# Changing a nanobody residue by residue against a multicopper oxidase domain

The surface this nanobody covers is a stretch of β-strands and adjoining loops on a multicopper oxidase domain-containing protein from Hyphomicrobiales. It is rich in methionine, whose flexible, greasy side chains lie among polar histidine, asparagine and glutamate residues.

Target sequence: MRSGGGAIAKISDQGEMQPALDLALEARLKSLTIFPEIAVSRTEMVMLTGGGADYQWGLNGKSSMHDVLFTVREGERYEVMFHNMTGMAHPMHLHGHYFKVVGIGGRRLDGAVRDTILVPVNEMVTIQFDANNPGTWAFHCHHIYHMNSGMMGAIAYASAA

Starting nanobody (VHH, 117 residues): EVQLVESGGGLVQTGGSLRLSCTASGSTFGGNAAGWYRQVPGTQYELVAGIAKGDATSYEDSVKGRFTISRDNAKNTLYLQMNSLKPEDTGMYYCAGRLAGPDGSSWGQGTQVTVSS

Predicted structure:
């Protein structure tokens, strides 16, 4: 495991040149954590955008951690569909929550529970999580250069009042 | 120069249909991920529909069942079929996609859709 400024970390909290998602393996994994099947309250779409000459990355065309991607209500199950409209794979990390991978492409899965998932080039990856930890939480590319160049946003909990 | 050009917008009555097209020039879609966004002036962009490699699709909840995203790679064109249109579908519609070549995303100039009551 490495981390460092100009050196590209290859494991854990840094992800330039992340290994390609092994779709066949991911489809065969089973979660060891109990994650019961319950009704989804809402499906949210998050498109990974940017790159190119100006090195500006984003989520749904937004590039600031101060932008709320979507709002959740405590006690509800949410589905998030990632679409990677960039030329690189991105390890997407959600703070404060775990999620289950439930789809890759158009195929449904009973996948692993985790807090980070690699979204391959041009791919759709679907996750579900429970809104069980009120707060405002970052959702971002775990590749530090992409995060610092705009591939991040926030998930906020709706106020009870 | 890489360009995406939308067409097919217009004025339509509630319950009507429109088919939007987005044609790329200077590069190709090549089966890359692409999508349609919409915006009412003064609001944030809203992702309406997306299509990924292998033609996996997704839709915003308010349009699911009414809109269909598709593409024809031989014609280098992305489509959005919009049925059962409602006044709240009114807005400027933009296509976006990763085109072959540069790693970046490209956006079109937009086409206006207006749904009258």
């Amino acid at each position: 495991m490495r981390s460092g400024g100009g050196a590209i970390a290859k494991i854990s909290d840094q992800g330039e040149m992340q290994p390609a998602l092994d779709l066949a393996l991911e489809a065969r994994l089973k979660s060891l954590t109990i994650f019961p099947e319950i009704a989804v309250s809402r499906t949210e779409m998050v498109m990974l955008t940017g790159g190119g000459a100006d090195y500006q990355w984003g989520l749904n065309g937004k590039s600031s951690m101060h932008d709320v991607l979507f709002t959740v209500r405590e006690g509800e199950r949410y589905e998030v569909m990632f679409h990677n409209m960039t030329g690189m794979a991105h390890p997407m990390h959600l703070h404060g929550h775990y999620f289950k991978v439930v789809g890759i492409g158009g195929r449904r899965l009973d996948g692993a529970v985790r807090d980070t998932i690699l979204v391959p080039v041009n791919e759709m990856v679907t996750i579900q999580f429970d809104a069980n930890n009120p707060g405002t939480w970052a959702f971002h590319c775990h590749h530090i250069y992409h995060m610092n160049s705009g591939m991040m946003g926030a998930i906020a909990y709706a106020s009870a009042a | 120069e890489v360009q995406l050009v939308e067409s097919g917008g217009g004025l339509v009555q509630t319950g009507g249909s429109l088919r939007l097209s987005c044609t790329a020039s200077g590069s190709t879609f090549g089966g890359n991920a692409a999508g349609w966004y919409r915006q009412v002036p003064g609001t944030q962009y809203e992702l309406v529909a997306g299509i990924a490699k292998g033609d996996a699709t997704s839709y915003e909840d308010s349009v699911k069942g009414r809109f269909t995203i598709s593409r024809d790679n031989a014609k280098n064109t992305l489509y959005l079929q919009m049925n059962s249109l409602k006044p709240e579908d009114t807005g400027m519609y933009y296509c976006a996609g990763r085109l072959a070549g540069p790693d970046g995303s490209s956006w079109g100039q937009g086409t206006q859709v207006t749904v009258s009551s």

Numbering runs sequentially along each chain, without an antibody scheme. Each candidate makes one change to the parent, the best design so far. All structures and binding effects here are computed, and none has been tested at the bench.

## A33→T

Replacing alanine with threonine at position 33 in CDR1 makes predicted binding stronger. The starting design has no reliable placement on the target, so there are no old contacts to compare.

T33 rests against target M47, N84 and M85 and hydrogen-bonds to the backbone of target N84 and N122, while its own backbone also bonds to N122. Threonine offers both a methyl group and a hydroxyl, which plausibly suits a spot where methionines meet exposed backbone. This candidate becomes the parent.

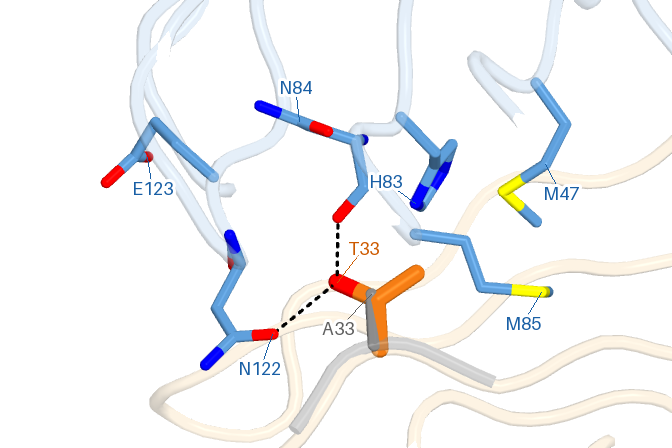
A33→T with target M47, H83, N84, M85, N122 and E123, showing the old side chain in gray, the new one in orange and target residues in blue. Throughout, dashed lines are the polar contacts of just the one model drawn; the text goes by what most predictions agree on, which may be fewer bonds.

## G35→P

With G35→P in CDR1, the candidate scores far below the parent. G35 only grazes target M47 and M85, and the proline version cannot be placed with confidence. Proline adds bulk, restricts the backbone and removes an amide hydrogen, any of which could disturb the segment carrying the binder's T33. Glycine stays.

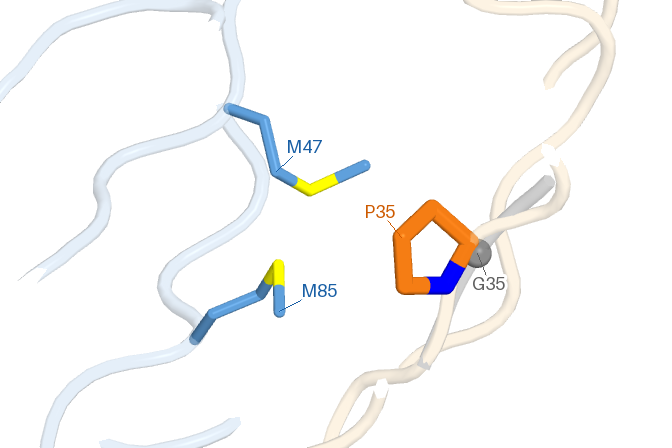
G35→P beside target M47 and M85.

## S58→M

In CDR2, S58→M leaves predicted binding much weaker. The parent's serine lies against target M45, M81 and H83 and hydrogen-bonds to that histidine. Methionine might seem a natural partner for other methionines, but this candidate finds no convincing bound arrangement and is dropped. The lost hydroxyl or the longer side chain could be responsible.

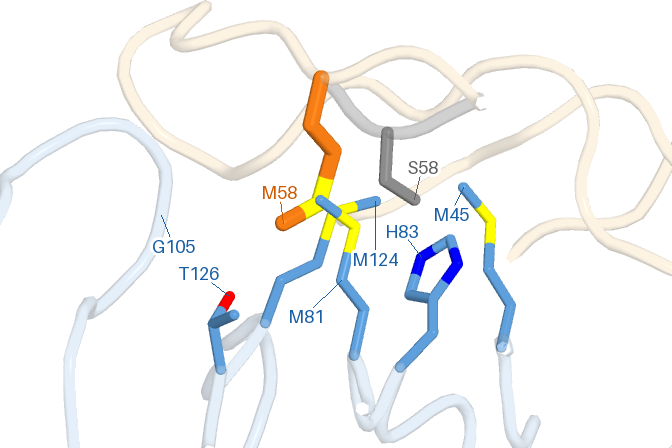
S58→M with target M45, M81, H83, G105, M124 and T126.

## S58→T

Threonine at the same position, S58→T, scores far below the parent. Serine's fit against target M45, M81 and H83 gives way to an uncertain placement of the whole binder. Because threonine retains a hydroxyl, that group alone is evidently not enough. The extra methyl may crowd the site or turn the hydroxyl away from H83, and the parent keeps serine.

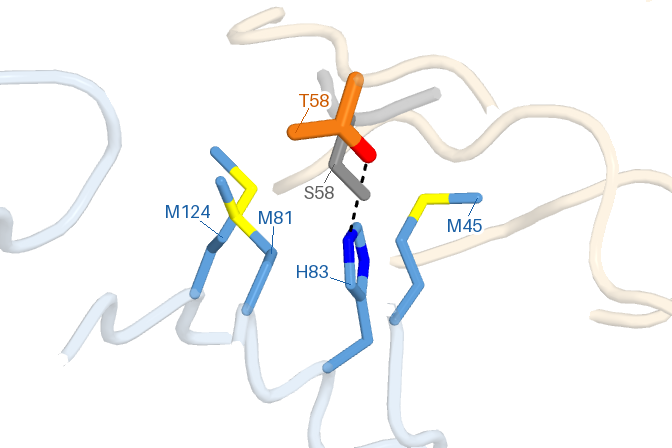
S58→T among target M45, M81, H83 and M124.

## S58→K

Predicted binding is much weaker with S58→K, which is also set aside. No dependable complex emerges, but lysine would bring a long, charged chain to where serine meets the target's methionines and H83. Methionine, threonine and lysine differ in chemistry yet are all larger than serine, so limited room is the simplest shared explanation.

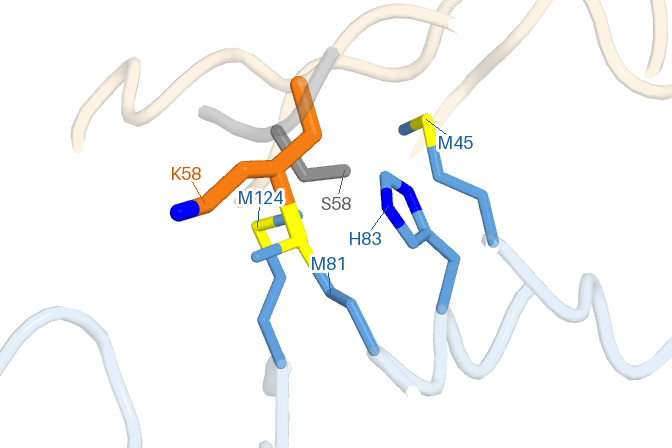
S58→K and target M45, M81, H83 and M124.

## N32→D

Back in CDR1, N32→D puts the candidate far below the parent. N32 touches target N122 and hydrogen-bonds to it, whereas the aspartate version has no well-defined position on the target. Aspartate has nearly the same shape, but trades a hydrogen-bond donor for a negative charge. That charge may be unwelcome near N122 and its acidic neighbor, target E123. Asparagine remains.

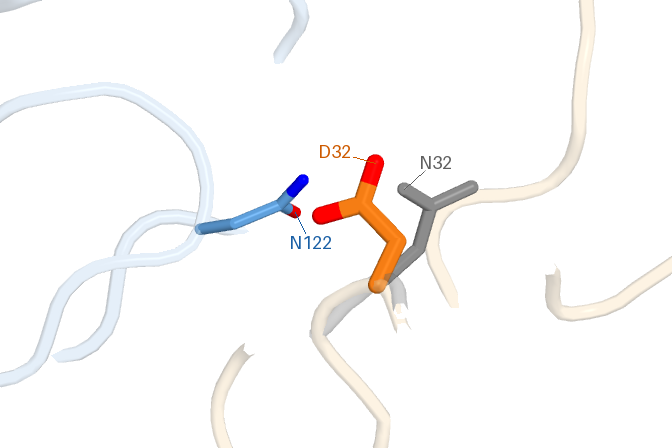
N32→D laid onto the parent's pose, with target N122.

## G35→D

The CDR1 change G35→D gives much weaker predicted binding and is not kept. Glycine's light contact with target M47 and M85 has no counterpart to inspect, because the new complex is too uncertain. A carboxylate here would probably have to shed water beside nonpolar side chains, and its size may be a problem too.

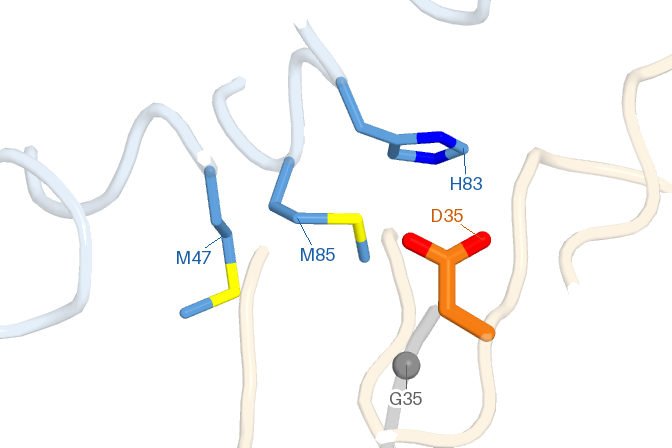
G35→D near target M47, H83 and M85.

## N32→S

With N32→S in CDR1, the candidate scores about level with the parent. Serine only brushes target N122, losing the hydrogen bond and closer contact that asparagine makes. That bond therefore looks dispensable, which points to charge as the likelier problem with aspartate. The parent retains N32.

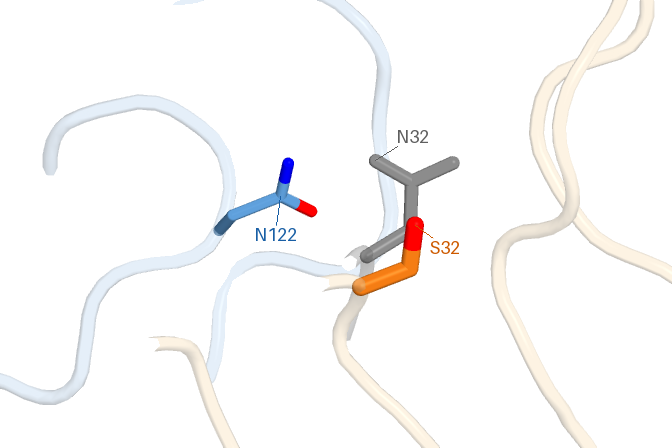
N32→S next to target N122.

## P102→Q

Changing P102→Q in CDR3 strengthens predicted binding. Neither proline nor glutamine makes a lasting contact with the target, and the binder's S105 loses its hydrogen bond to the backbone of target M85. The contacts do not explain the gain, although removing proline's constraint might let the loop settle differently. Q102 is carried forward with T33.

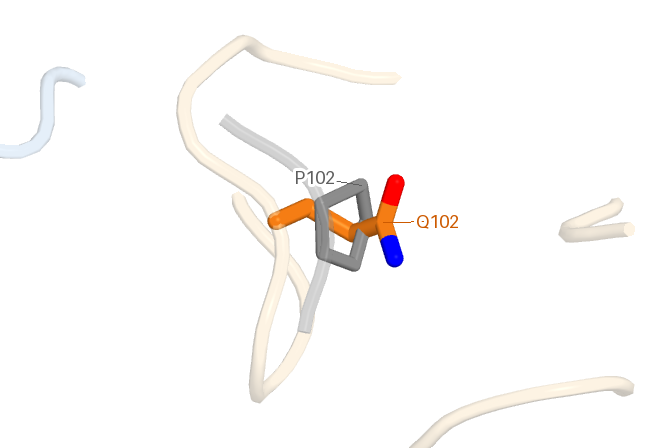
P102→Q, with no target residue close enough to draw.

## G35→R

The candidate carrying G35→R in CDR1 scores far below its parent and is discarded. Where glycine skims target M47 and M85, arginine would need space for a large, charged group, and no trustworthy placement results. Proline, aspartate and arginine all fare badly, suggesting that this position has little room for a side chain or depends on glycine's backbone freedom.

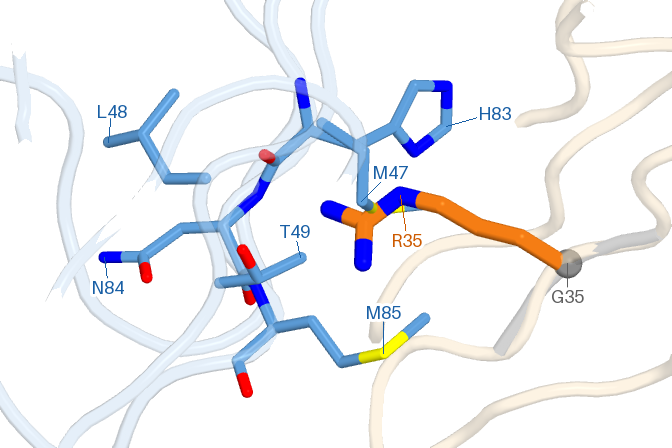
G35→R laid onto the parent's pose, with target M47, L48, T49, H83, N84 and M85.

## A52→S

In CDR2, A52→S scores above the parent. Alanine sits against target E123. Serine keeps that contact, reaches target M124 and adds a hydrogen bond to target H83. Elsewhere, the binder's A56 gains contact with M124, while its Y37 loses contact with target M47.

The likely advantage is a hydroxyl that engages the histidine with very little added bulk. S52 joins T33 and Q102 in the new parent.

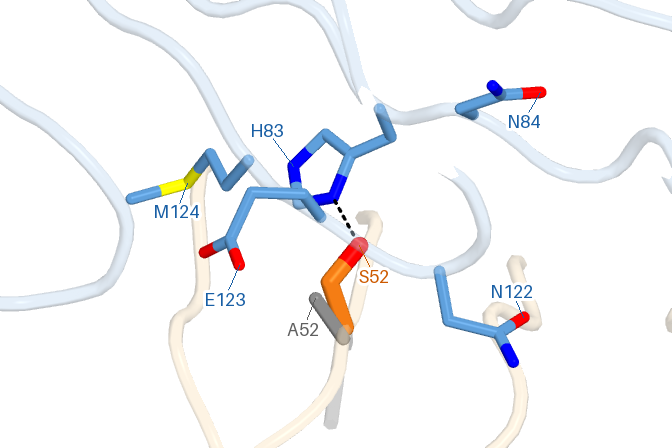
A52→S with target H83, N84, N122, E123 and M124.

## K53→L

Predicted binding is essentially unchanged by K53→L in CDR2. Leucine gives up lysine's salt bridge and packing with target E123, but preserves the contact and backbone-to-backbone hydrogen bond with target N122. The salt bridge appears to add little, perhaps because water competes well for both charges. K53 stays.

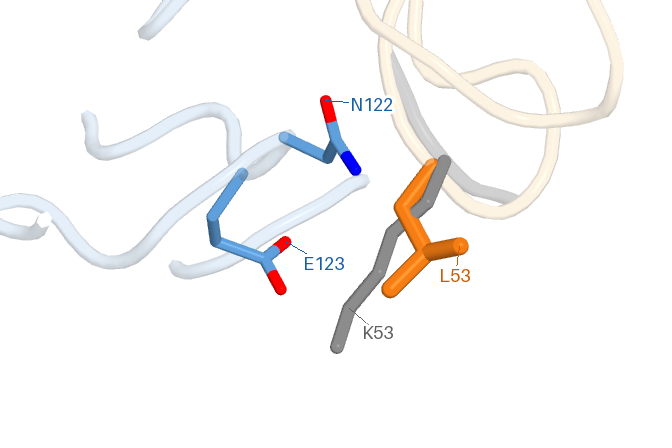
K53→L alongside target N122 and E123.

## D103→E

Lengthening an acidic side chain in CDR3, D103→E, yields a candidate on a par with the parent. Aspartate lightly touches the target's G50, G51 and G52, and glutamate extends that faint contact to target A53 and G87. Such glancing encounters probably bury too little surface to matter, and D103 is retained.

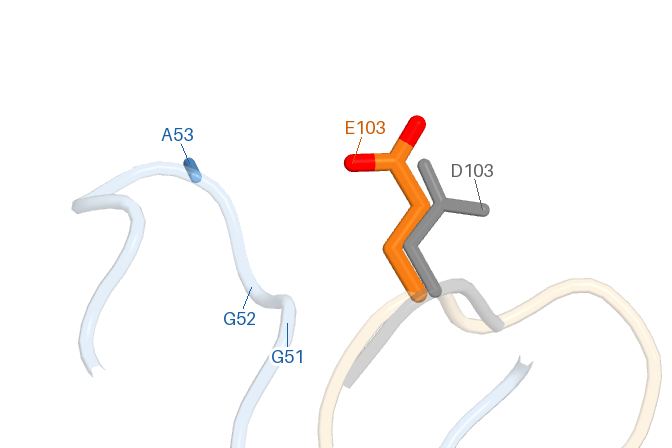
D103→E by target G51, G52 and A53.

## Y59→S

Y59→S in CDR2 makes little difference to predicted binding. Tyrosine just reaches target T43 and M45, and serine keeps only a marginal contact with M45. The aromatic ring seems to do little at the interface, despite sitting next to the binder's sensitive S58. The change is not adopted.

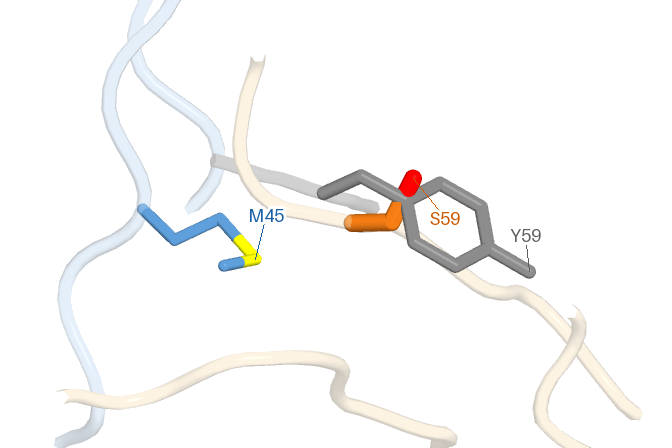
Y59→S with target M45.

## I51→L

After I51→L in CDR2, the candidate scores about the same as the parent. Both isomers make only slight contact with target H83, so shifting the branch point probably changes little that the target sees. A hydrogen bond appears between the binder's Q44 and target K62 without a clear benefit. Isoleucine stays.

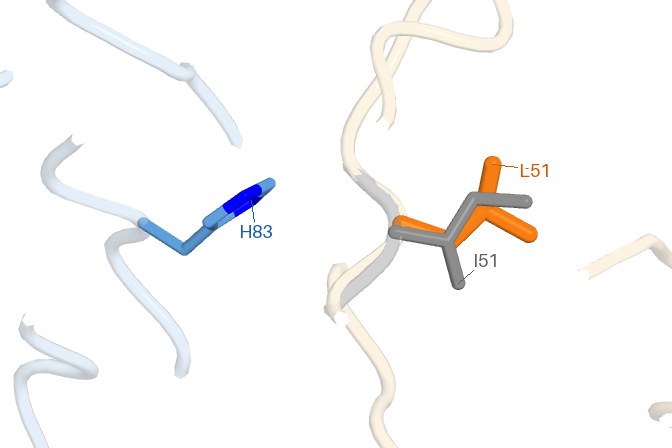
I51→L beside target H83.

## A33→T, A52→S and P102→Q together

The best design carries these three changes and scores far above the start, with moderate confidence in its predicted interface.

Final sequence: EVQLVESGGGLVQTGGSLRLSCTASGSTFGGNTAGWYRQVPGTQYELVAGISKGDATSYEDSVKGRFTISRDNAKNTLYLQMNSLKPEDTGMYYCAGRLAGQDGSSWGQGTQVTVSS

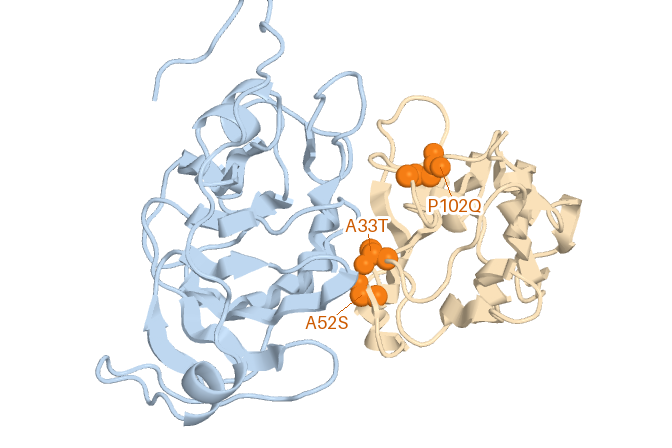
The whole final complex, with the target in pale blue, the binder in pale orange and the side chains changed by A33→T, A52→S and P102→Q as orange spheres.

## What this target wants from a binder

The predictions favor compact, hydroxyl-bearing side chains that can hydrogen-bond while lying against methionines. The binder's T33 does this at the backbone of target N84 and N122, and its S52 and S58 do so at target H83. Binder position 53 holds target N122 through its backbone and accepts either lysine or leucine.

Other binder residues complete the modeled interface, though no candidate tests their importance. In CDR3, A96, R98 and S105 gather around target M85, with R98 hydrogen-bonding to target N122 and the backbone of M85 and T86. In the framework, L47 covers target M45, M47 and N60, while D61 and K64 hydrogen-bond to target T43.

The predictions also favor keeping the binder's glycine at 35, a neutral polar residue at 32 and, for unclear reasons, glutamine over proline at 102. They argue against proline or charged side chains at 35, a negative charge at 32 and extra bulk at 58, even a single methyl group.